# Mutating a minibinder against a dioxygenase ferredoxin subunit

The target was the 3-phenylpropionate/trans-cinnamate dioxygenase ferredoxin subunit.

Target sequence: MTGISGNDGSSTGIRVASVDDIPEGEGIAISSDITGTEDDIAILRDDDGTCWALNDTCTHETASLAEGWVEDGDVECPLHSSRFNLRTGKVDGLPATRDTVPHRVEVRDGEVYLFPGERP

Starting binder, the first template: GSVDVEGMSDREIRKAVRAQMRKMPKLRQRMMQFHAGFSAEERLEIYRLAYLFLAEIPGEDFGNMSEERARELMERFKRKVRRALQ

Structure prediction before any mutation:
């Protein structure tokens, strides 16, 4: 019911990057000043070229998931190697015990559009 | 001889390095932290250097690497990177 709830950039998405600026297996962090969310949001590009988004702060300790390695549907936190599922945000690997939050992303004509707070 | 890195794509090099490092989790963790501090262009060169460096590590280190050994290897790798990127 997007037409009834508050209308902002989330219904049309926020253009945040060119996909070509995100190497496969890596990510970039999008400032909360841009996303309007409490945390920064990591845009993460898997080995198959698919882009995903999670809250950038690892739930185990303060570290940027955008700085981690992305492979096989997970991102690995660079500090203590907690792993999170790109689609669901669920913990796939210790030491993290709390899931993170996924956000919807679309790629249109090589541009990444972020929909903060919407599930993928 | 040595594996010809110039015959590999960026994707192939990255995947090979990450796959080898899954066998050495303490070194993998240190490498990921180090790599995160560089630009995208520098990261590619670091992957190429890592590919060659990892080929020199004896197979008996896999799965049983101590923290001390991981630190020693990481410091040696950092020196190679500093030399290559100066």
């Amino acid at each position: 019911m997007t037409g009834i709830s508050g209308n902002d950039g989330s219904s049309t998405g926020i253009r945040v990057a060119s996909v070509d600026d995100i190497p496969e297996g890596e990510g970039i962090a999008i400032s909360s000043d841009i996303t309007g969310t409490e945390d920064d949001i990591a845009i993460l590009r898997d080995d198959d070229g698919t882009c995903w988004a999670l809250n950038d702060t690892c739930t185990h300790e303060t570290a940027s998931l955008a700085e981690g390695w992305v492979e096989d549907g997970d991102v690995e936190c660079p500090l203590h190697s907690s792993r999170f599922n790109l689609r669901t945000g669920k913990v796939d690997g210790l030491p993290a015990t709390r899931d993170t939050v996924p956000h919807r992303v679309e790629v249109r004509d090589g541009e990444v559009y972020l929909f903060p707070g919407e599930r993928p | 001889g040595s594996v010809d890195v110039e015959g590999m794509s960026d994707r192939e090099i990255r995947k090979a390095v990450r796959a080898q490092m899954r066998k050495m989790p303490k070194l993998r963790q240190r490498m990921m932290q180090f790599h995160a501090g560089f630009s995208a262009e520098e990261r590619l060169e670091i992957y190429r250097l890592a590919y060659l460096f990892l080929a020199e590590i004896p197979g008996e280190d896999f799965g049983n690497m101590s923290e001390e050994r991981a630190r020693e290897l990481m410091e040696r790798f950092k020196r190679k990177v500093r030399r290559a990127l100066q």

Nothing here was measured; every structure and every effect on binding was predicted.

## Ala36→Met

Binder Ala36, in helix 2, only grazed target Glu67. The predicted outcome of the mutation was a loss of binding. The mutant could not be placed reliably on the target, so no contacts explained the loss. The template stayed.

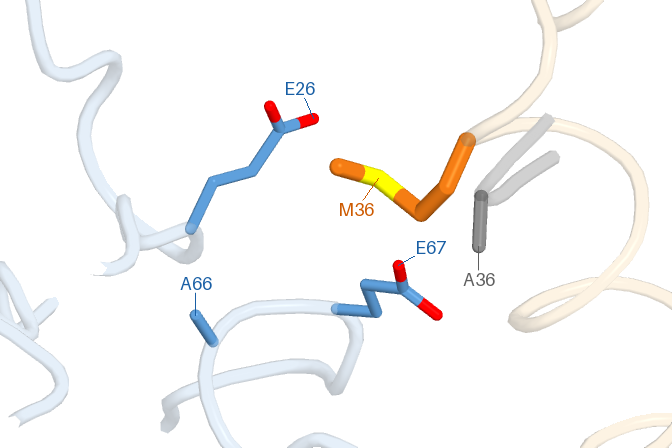
Ala36→Met, with the old side chain gray, the new one orange, and target Glu26, Ala66 and Glu67 blue. Dashes in these pictures mark polar contacts in a single prediction; the text goes by what most predictions agree on, which may be fewer bonds.

## Arg18→Ser

Binder Arg18, in helix 1, hydrogen-bonded to the backbone of target Gly25 and Val70 and lay against Gly25 and Trp69. What serine did to modelled binding was reduce it sharply. No dependable complex emerged, probably because serine is too short to reach both target strands. Arg18 was kept.

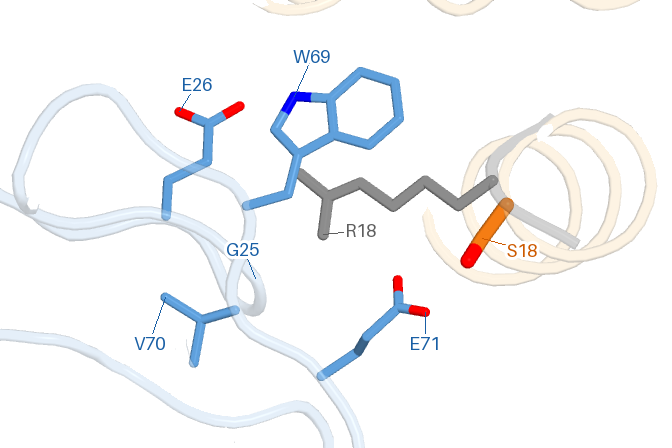
Arg18→Ser, laid onto the template's pose, with target Gly25, Trp69 and Val70.

## Lys15→Ile

Binder Lys15, in helix 1, hardly reached target Asp47. In the mutant, the predicted bond with the target was stronger than in the template. Ile15 rested against Asp47, suggesting that a compact hydrophobic group served better than a flexible charge that formed no salt bridge. This mutant became the template.

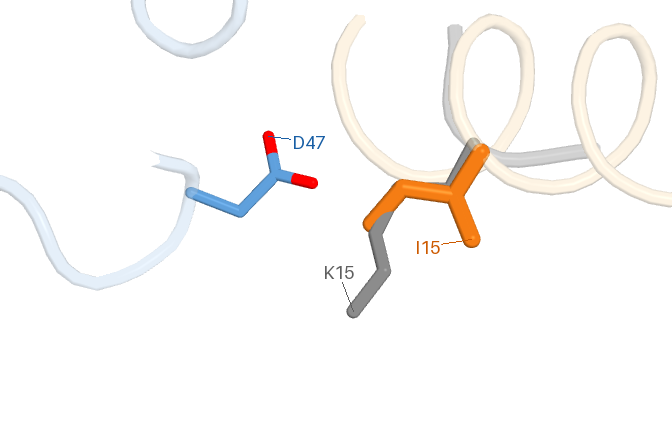
Lys15→Ile beside target Asp47.

## Gln29→Ile

Binder Gln29, in helix 2, hydrogen-bonded to the backbone of target Leu79. After the mutation, computed affinity was about level with the template's. Ile29 lay along target Pro78, Leu79, His80 and Ser81, so added packing may have offset the lost hydrogen bond. Gln29 was retained.

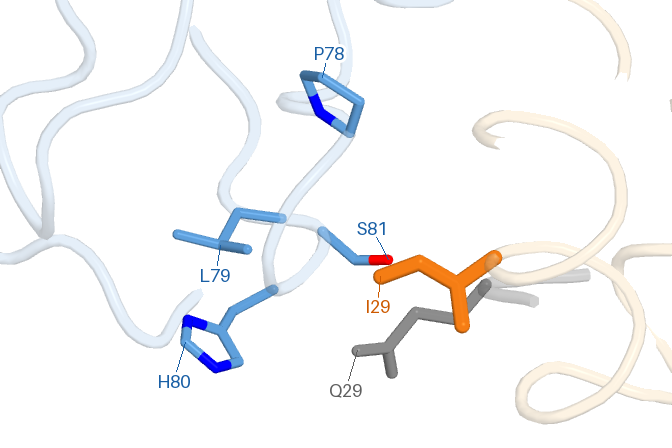
Gln29→Ile with target Pro78, Leu79, His80 and Ser81.

## Arg18→Lys

Binder Arg18 linked the backbones of target Gly25 and Val70. Lysine yielded a binder predicted to grip far less firmly than the template. Lys18 kept the Gly25 bond and contact with target Trp69 but lost Val70, while binder Arg11 and Ile15 lost contacts with target Asp47. Positive charge alone seemed insufficient, and the template stood.

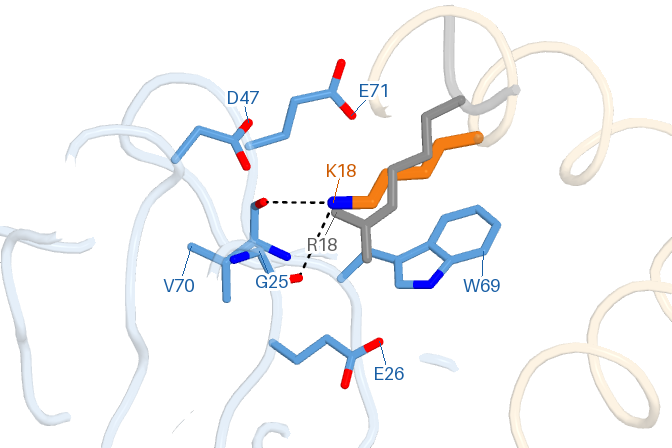
Arg18→Lys with target Gly25, Asp47, Trp69 and Val70.

## Arg18→Lys and Arg22→Leu

In binder helix 1, Arg18 held the target backbone, and Arg22, a turn along, formed salt bridges with target Glu71 and Asp72. The predicted outcome of the pair was a large loss of binding. No trustworthy arrangement was found. Lys18 had been very costly alone, so leucine's share was unclear. Neither was adopted.

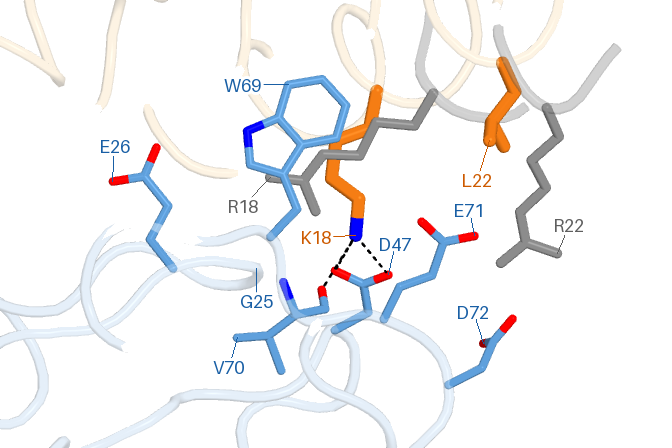
Arg18→Lys and Arg22→Leu with target Gly25, Trp69, Val70, Glu71 and Asp72.

## Met32→Lys

Binder Met32, in helix 2, nestled among target Gly68, Trp69, Glu76 and Pro78. What lysine did to predicted binding was cut it severely. The mutant had no well-defined placement; burying a charge between the tryptophan and proline rings was probably costly, even with a glutamate nearby. Met32 stayed.

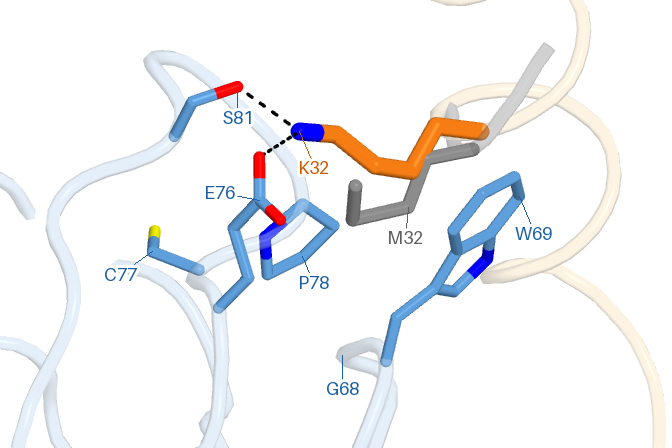
Met32→Lys with target Gly68, Trp69, Glu76 and Pro78.

## Arg11→Lys

Binder Arg11, in helix 1, made a salt bridge with target Glu24 and a hydrogen bond to the backbone of target Asp47. In the mutant, the modelled bond with the target was stronger than in the template. Lys11 kept both interactions and also leaned on Asp47, perhaps because its smaller tip fitted these acidic loops better. The mutation was carried forward, although binder Arg22 now sat near the like charge of target Arg83.

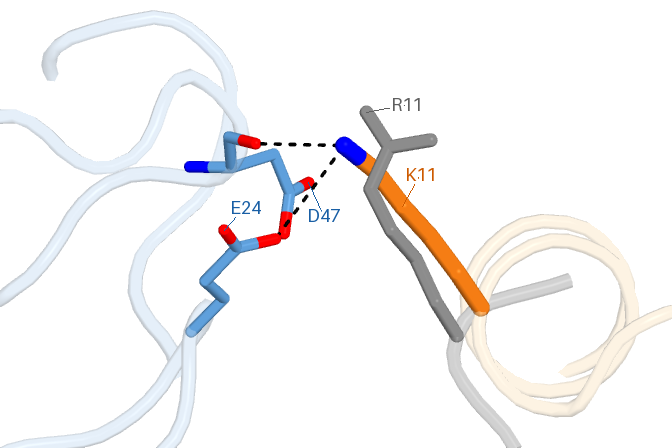
Arg11→Lys with target Glu24 and Asp47.

## Arg14→Asn

Binder Arg14, in helix 1, lay against target Glu24 and formed a salt bridge with target Asp47. After the mutation, the binder showed a large loss in predicted affinity. No reliable complex resulted; short, neutral asparagine presumably could not replace a long cation between two acids. The template was unchanged.

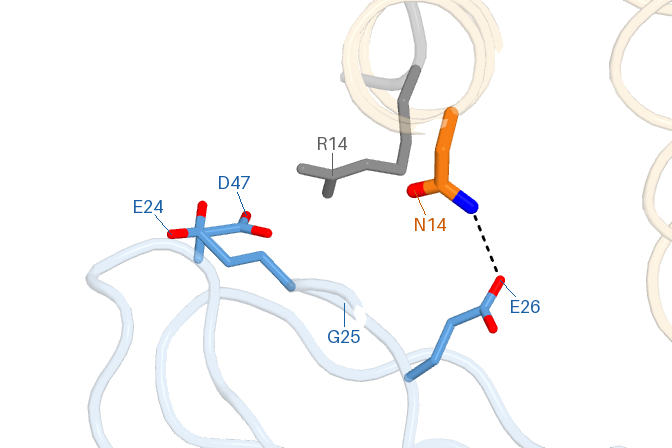
Arg14→Asn with target Glu24, Gly25, Glu26 and Asp47.

## Ile15→Pro

In this template, binder Ile15 only brushed target Asp47. Proline yielded a binder expected to grip far less firmly. Pro15 touched Asp47 just as lightly, but binder Lys11 and Arg14 lost their hold on that residue as salt bridges rearranged. Proline lacks a backbone amide hydrogen and may have distorted helix 1. Ile15 remained.

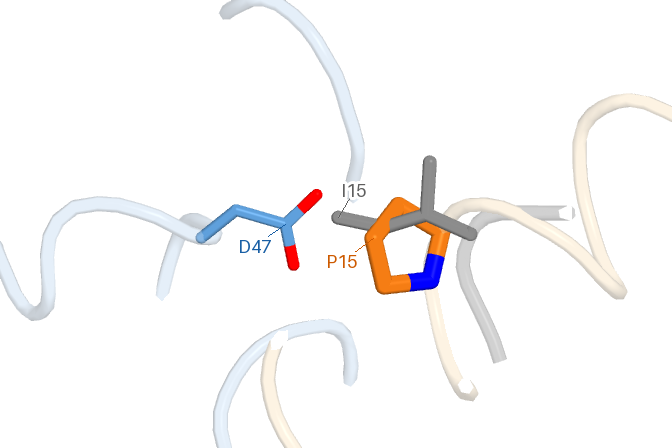
Ile15→Pro beside target Asp47.

## Arg18→Lys on the Lys11 template

Binder Arg18 still bonded to the backbone of target Gly25 and Val70, and lay against Gly25, Trp69 and Glu71. The predicted outcome of lysine here was a large loss of binding. Lys18 kept both hydrogen bonds but packed only against Trp69; the binder shifted, and its Lys11 lost bonds to target Glu24 and Asp47. Arginine's broad, flat tip may therefore have helped position the whole binder. The mutant was dropped.

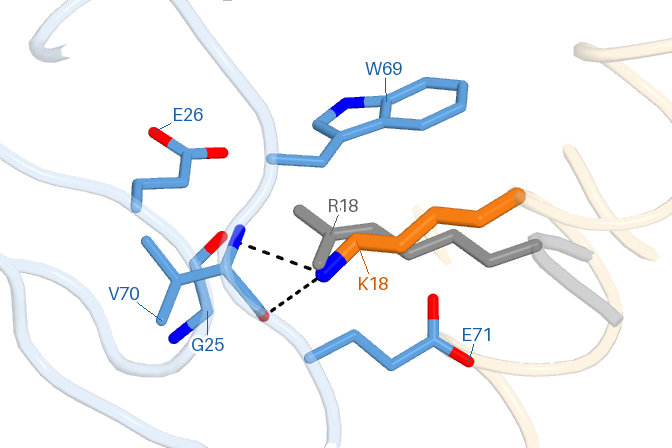
Arg18→Lys with target Gly25, Trp69, Val70 and Glu71.

## Arg18→Tyr and Arg43→Gln

Binder Arg18 spanned target Gly25 and Val70, while binder Arg43, in helix 3, formed a salt bridge with target Glu26. What the pair did to computed binding was reduce it greatly. The binder's position became uncertain. Removing two cations facing an acidic surface probably hurt, though their effects could not be separated. Both arginines stayed.

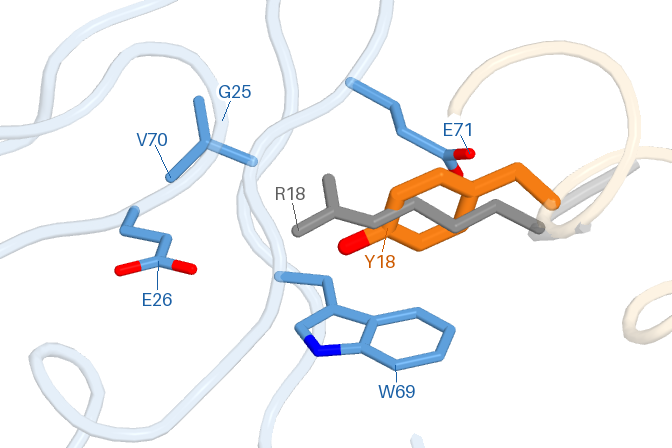
Arg18→Tyr, laid onto the template's pose, with target Gly25, Glu26, Trp69 and Val70.

## Arg18→Ile and Gln29→Leu

Both binder residues hydrogen-bonded to the target backbone, Arg18 at Gly25 and Val70, and Gln29 at Leu79. In the double mutant, the predicted bond with the target was far weaker than in the template. No credible complex formed. Neither new side chain could make hydrogen bonds; earlier mutants cast suspicion on position 18, but neither mutation was tried alone. The template held.

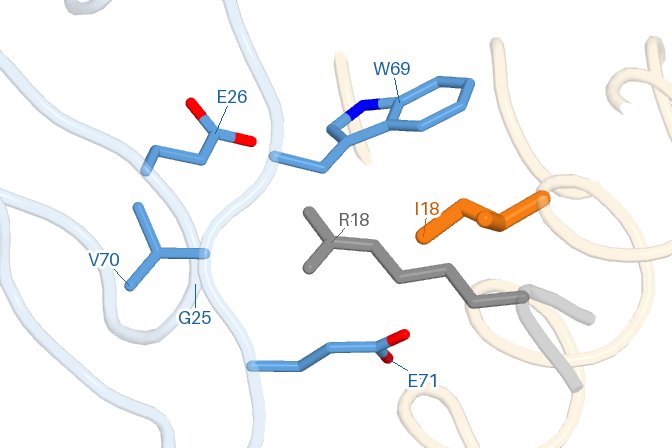
Arg18→Ile with target Gly25, Trp69 and Val70.

## His35→Met and Ala36→Met

In binder helix 2, His35 skimmed target Glu26 and Trp69, and Ala36 scarcely met target Glu67. After both mutations, the binder showed a gain in predicted affinity over the template. Met36 settled against target Glu67 and Pro78, while Met35 only grazed Trp69. Binder Arg14 and Gln33 gained hydrogen bonds to the backbone of target Glu24 and Leu79, respectively.

Met36 alone had hurt the starting design, so its packing may have depended on Met35 or on the earlier helix 1 mutations. Neither methionine could be credited separately, and both entered the template.

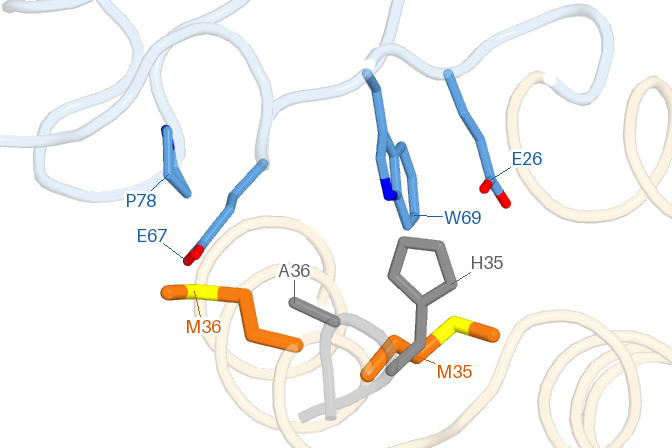
His35→Met and Ala36→Met with target Glu26, Glu67, Trp69 and Pro78.

## Met32→Leu

Binder Met32 sat against target Trp69, Glu76 and Pro78. Leucine yielded a binder modelled to grip less firmly than the template. Leu32 kept those contacts and added target Gly68, but binder Arg18 lost its hydrogen bonds to the target backbone. The branched side chain may have nudged the binder out of alignment. Met32 was kept.

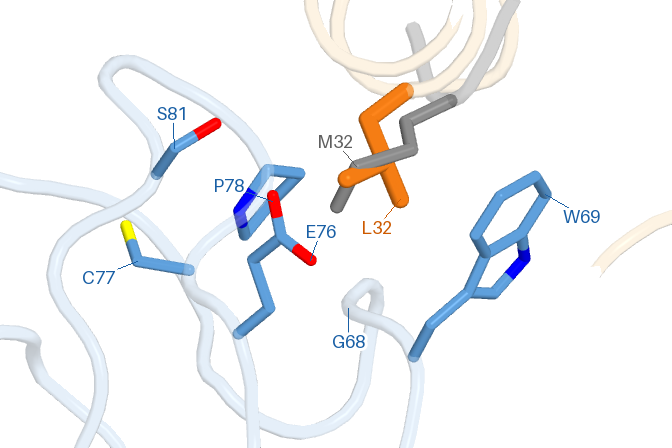
Met32→Leu with target Gly68, Trp69, Glu76 and Pro78.

## Lys11→Met and Arg18→His

Binder Lys11 engaged target Glu24 and Asp47, and binder Arg18 engaged target Gly25, Trp69 and Val70. The predicted outcome of the pair was a steep loss of binding. No convincing placement appeared. Methionine lacks lysine's charge and histidine lacks arginine's reach, so either could have contributed. Neither was carried forward.

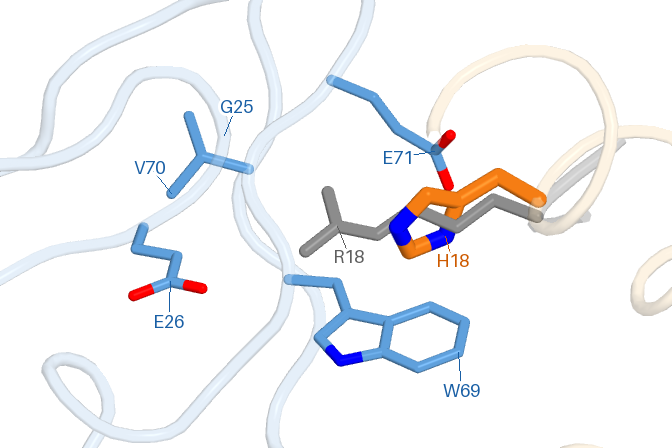
Arg18→His, laid onto the template's pose, with target Gly25, Trp69 and Val70.

## Met32→Phe and Met36→His

Both binder methionines touched target Pro78, with Met32 also against target Trp69 and Glu76, and Met36 against target Glu67. What the pair did to expected binding was lower it drastically. Phe32 met Glu67 and Pro78 but left Trp69 and Glu76, while His36 kept only Glu67. Helix 1 also lost contacts with target Glu24 and Asp47. Rigid rings probably fitted less well than flexible chains, though neither mutation was isolated. The template stayed.

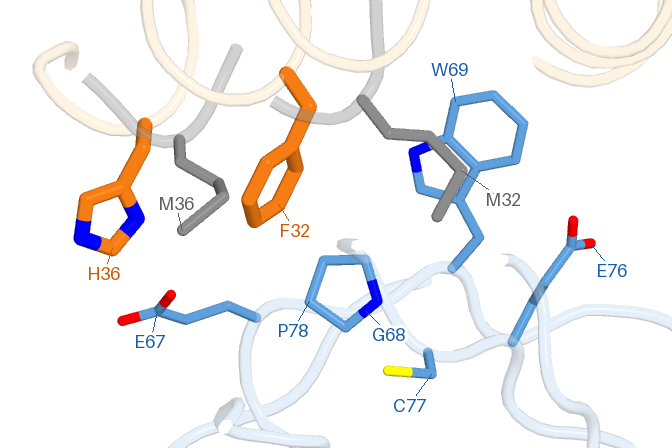
Met32→Phe and Met36→His with target Glu67, Trp69, Glu76 and Pro78.

## Met36→Trp

Binder Met36 lay against target Glu67 and Pro78. In the mutant, the computed bond with the target was far weaker than in the template. Trp36 touched Glu67 and hydrogen-bonded to its backbone but lost Pro78. Salt bridges from binder Lys11 to target Glu24 and from binder Arg28 to target Glu71 also disappeared, suggesting that the bulky ring disturbed the wider interface. Met36 was retained.

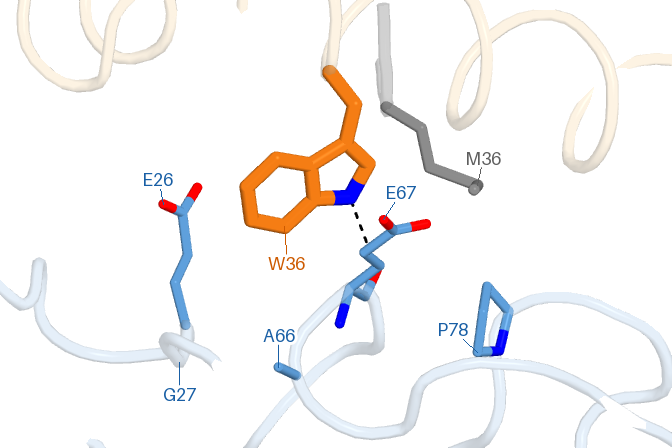
Met36→Trp with target Glu26, Ala66, Glu67 and Pro78.

## The resulting design

The best design was the template carrying Arg11→Lys, Lys15→Ile, His35→Met and Ala36→Met. It was predicted to bind far better than the start, with a confidently modelled interface.

Final sequence: GSVDVEGMSDKEIRIAVRAQMRKMPKLRQRMMQFMMGFSAEERLEIYRLAYLFLAEIPGEDFGNMSEERARELMERFKRKVRRALQ

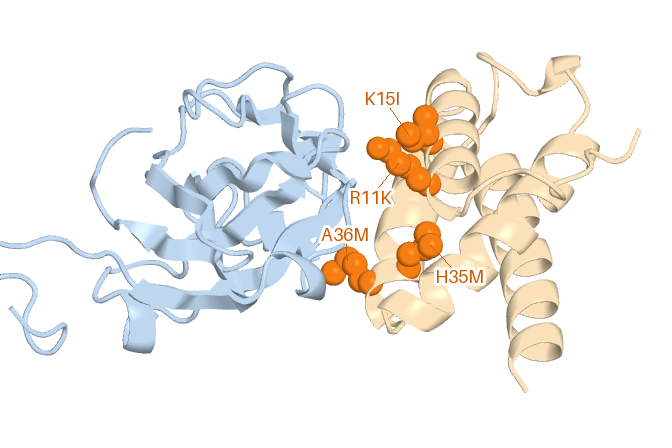
The whole final complex, with the target pale blue, the binder pale orange and the side chains that differ from the start as orange spheres.

## What the target wanted from a binder

The predictions favored a positively charged binder face against this acidic surface, with side-chain shape mattering as well as charge. In helix 1, they favored arginine at 18, reaching the backbone of target Gly25 and Val70 beside Trp69; every mutant lacking it fared far worse, even with lysine. Binder Lys11, Arg14 and Ile15 suited the target's Glu24 and Asp47 loops. Binder Arg22, Arg28 and Arg43 supplied further salt bridges to target Glu71, Glu76 and Glu26, although none was mutated alone.

In helix 2, the predictions favored flexible hydrophobic side chains: Met32 against target Trp69 and Pro78, and Met36, accompanied by Met35, against target Glu67 and Pro78. Binder Gln29 and Gln33 hydrogen-bonded to the backbone of the target's Pro78–Leu79 loop, and position 29 also tolerated isoleucine.

They disfavored replacing binder Arg18, a short neutral residue at 14, proline at 15, charge or branching at 32, tryptophan at 36, and rings at 32 and 36 together.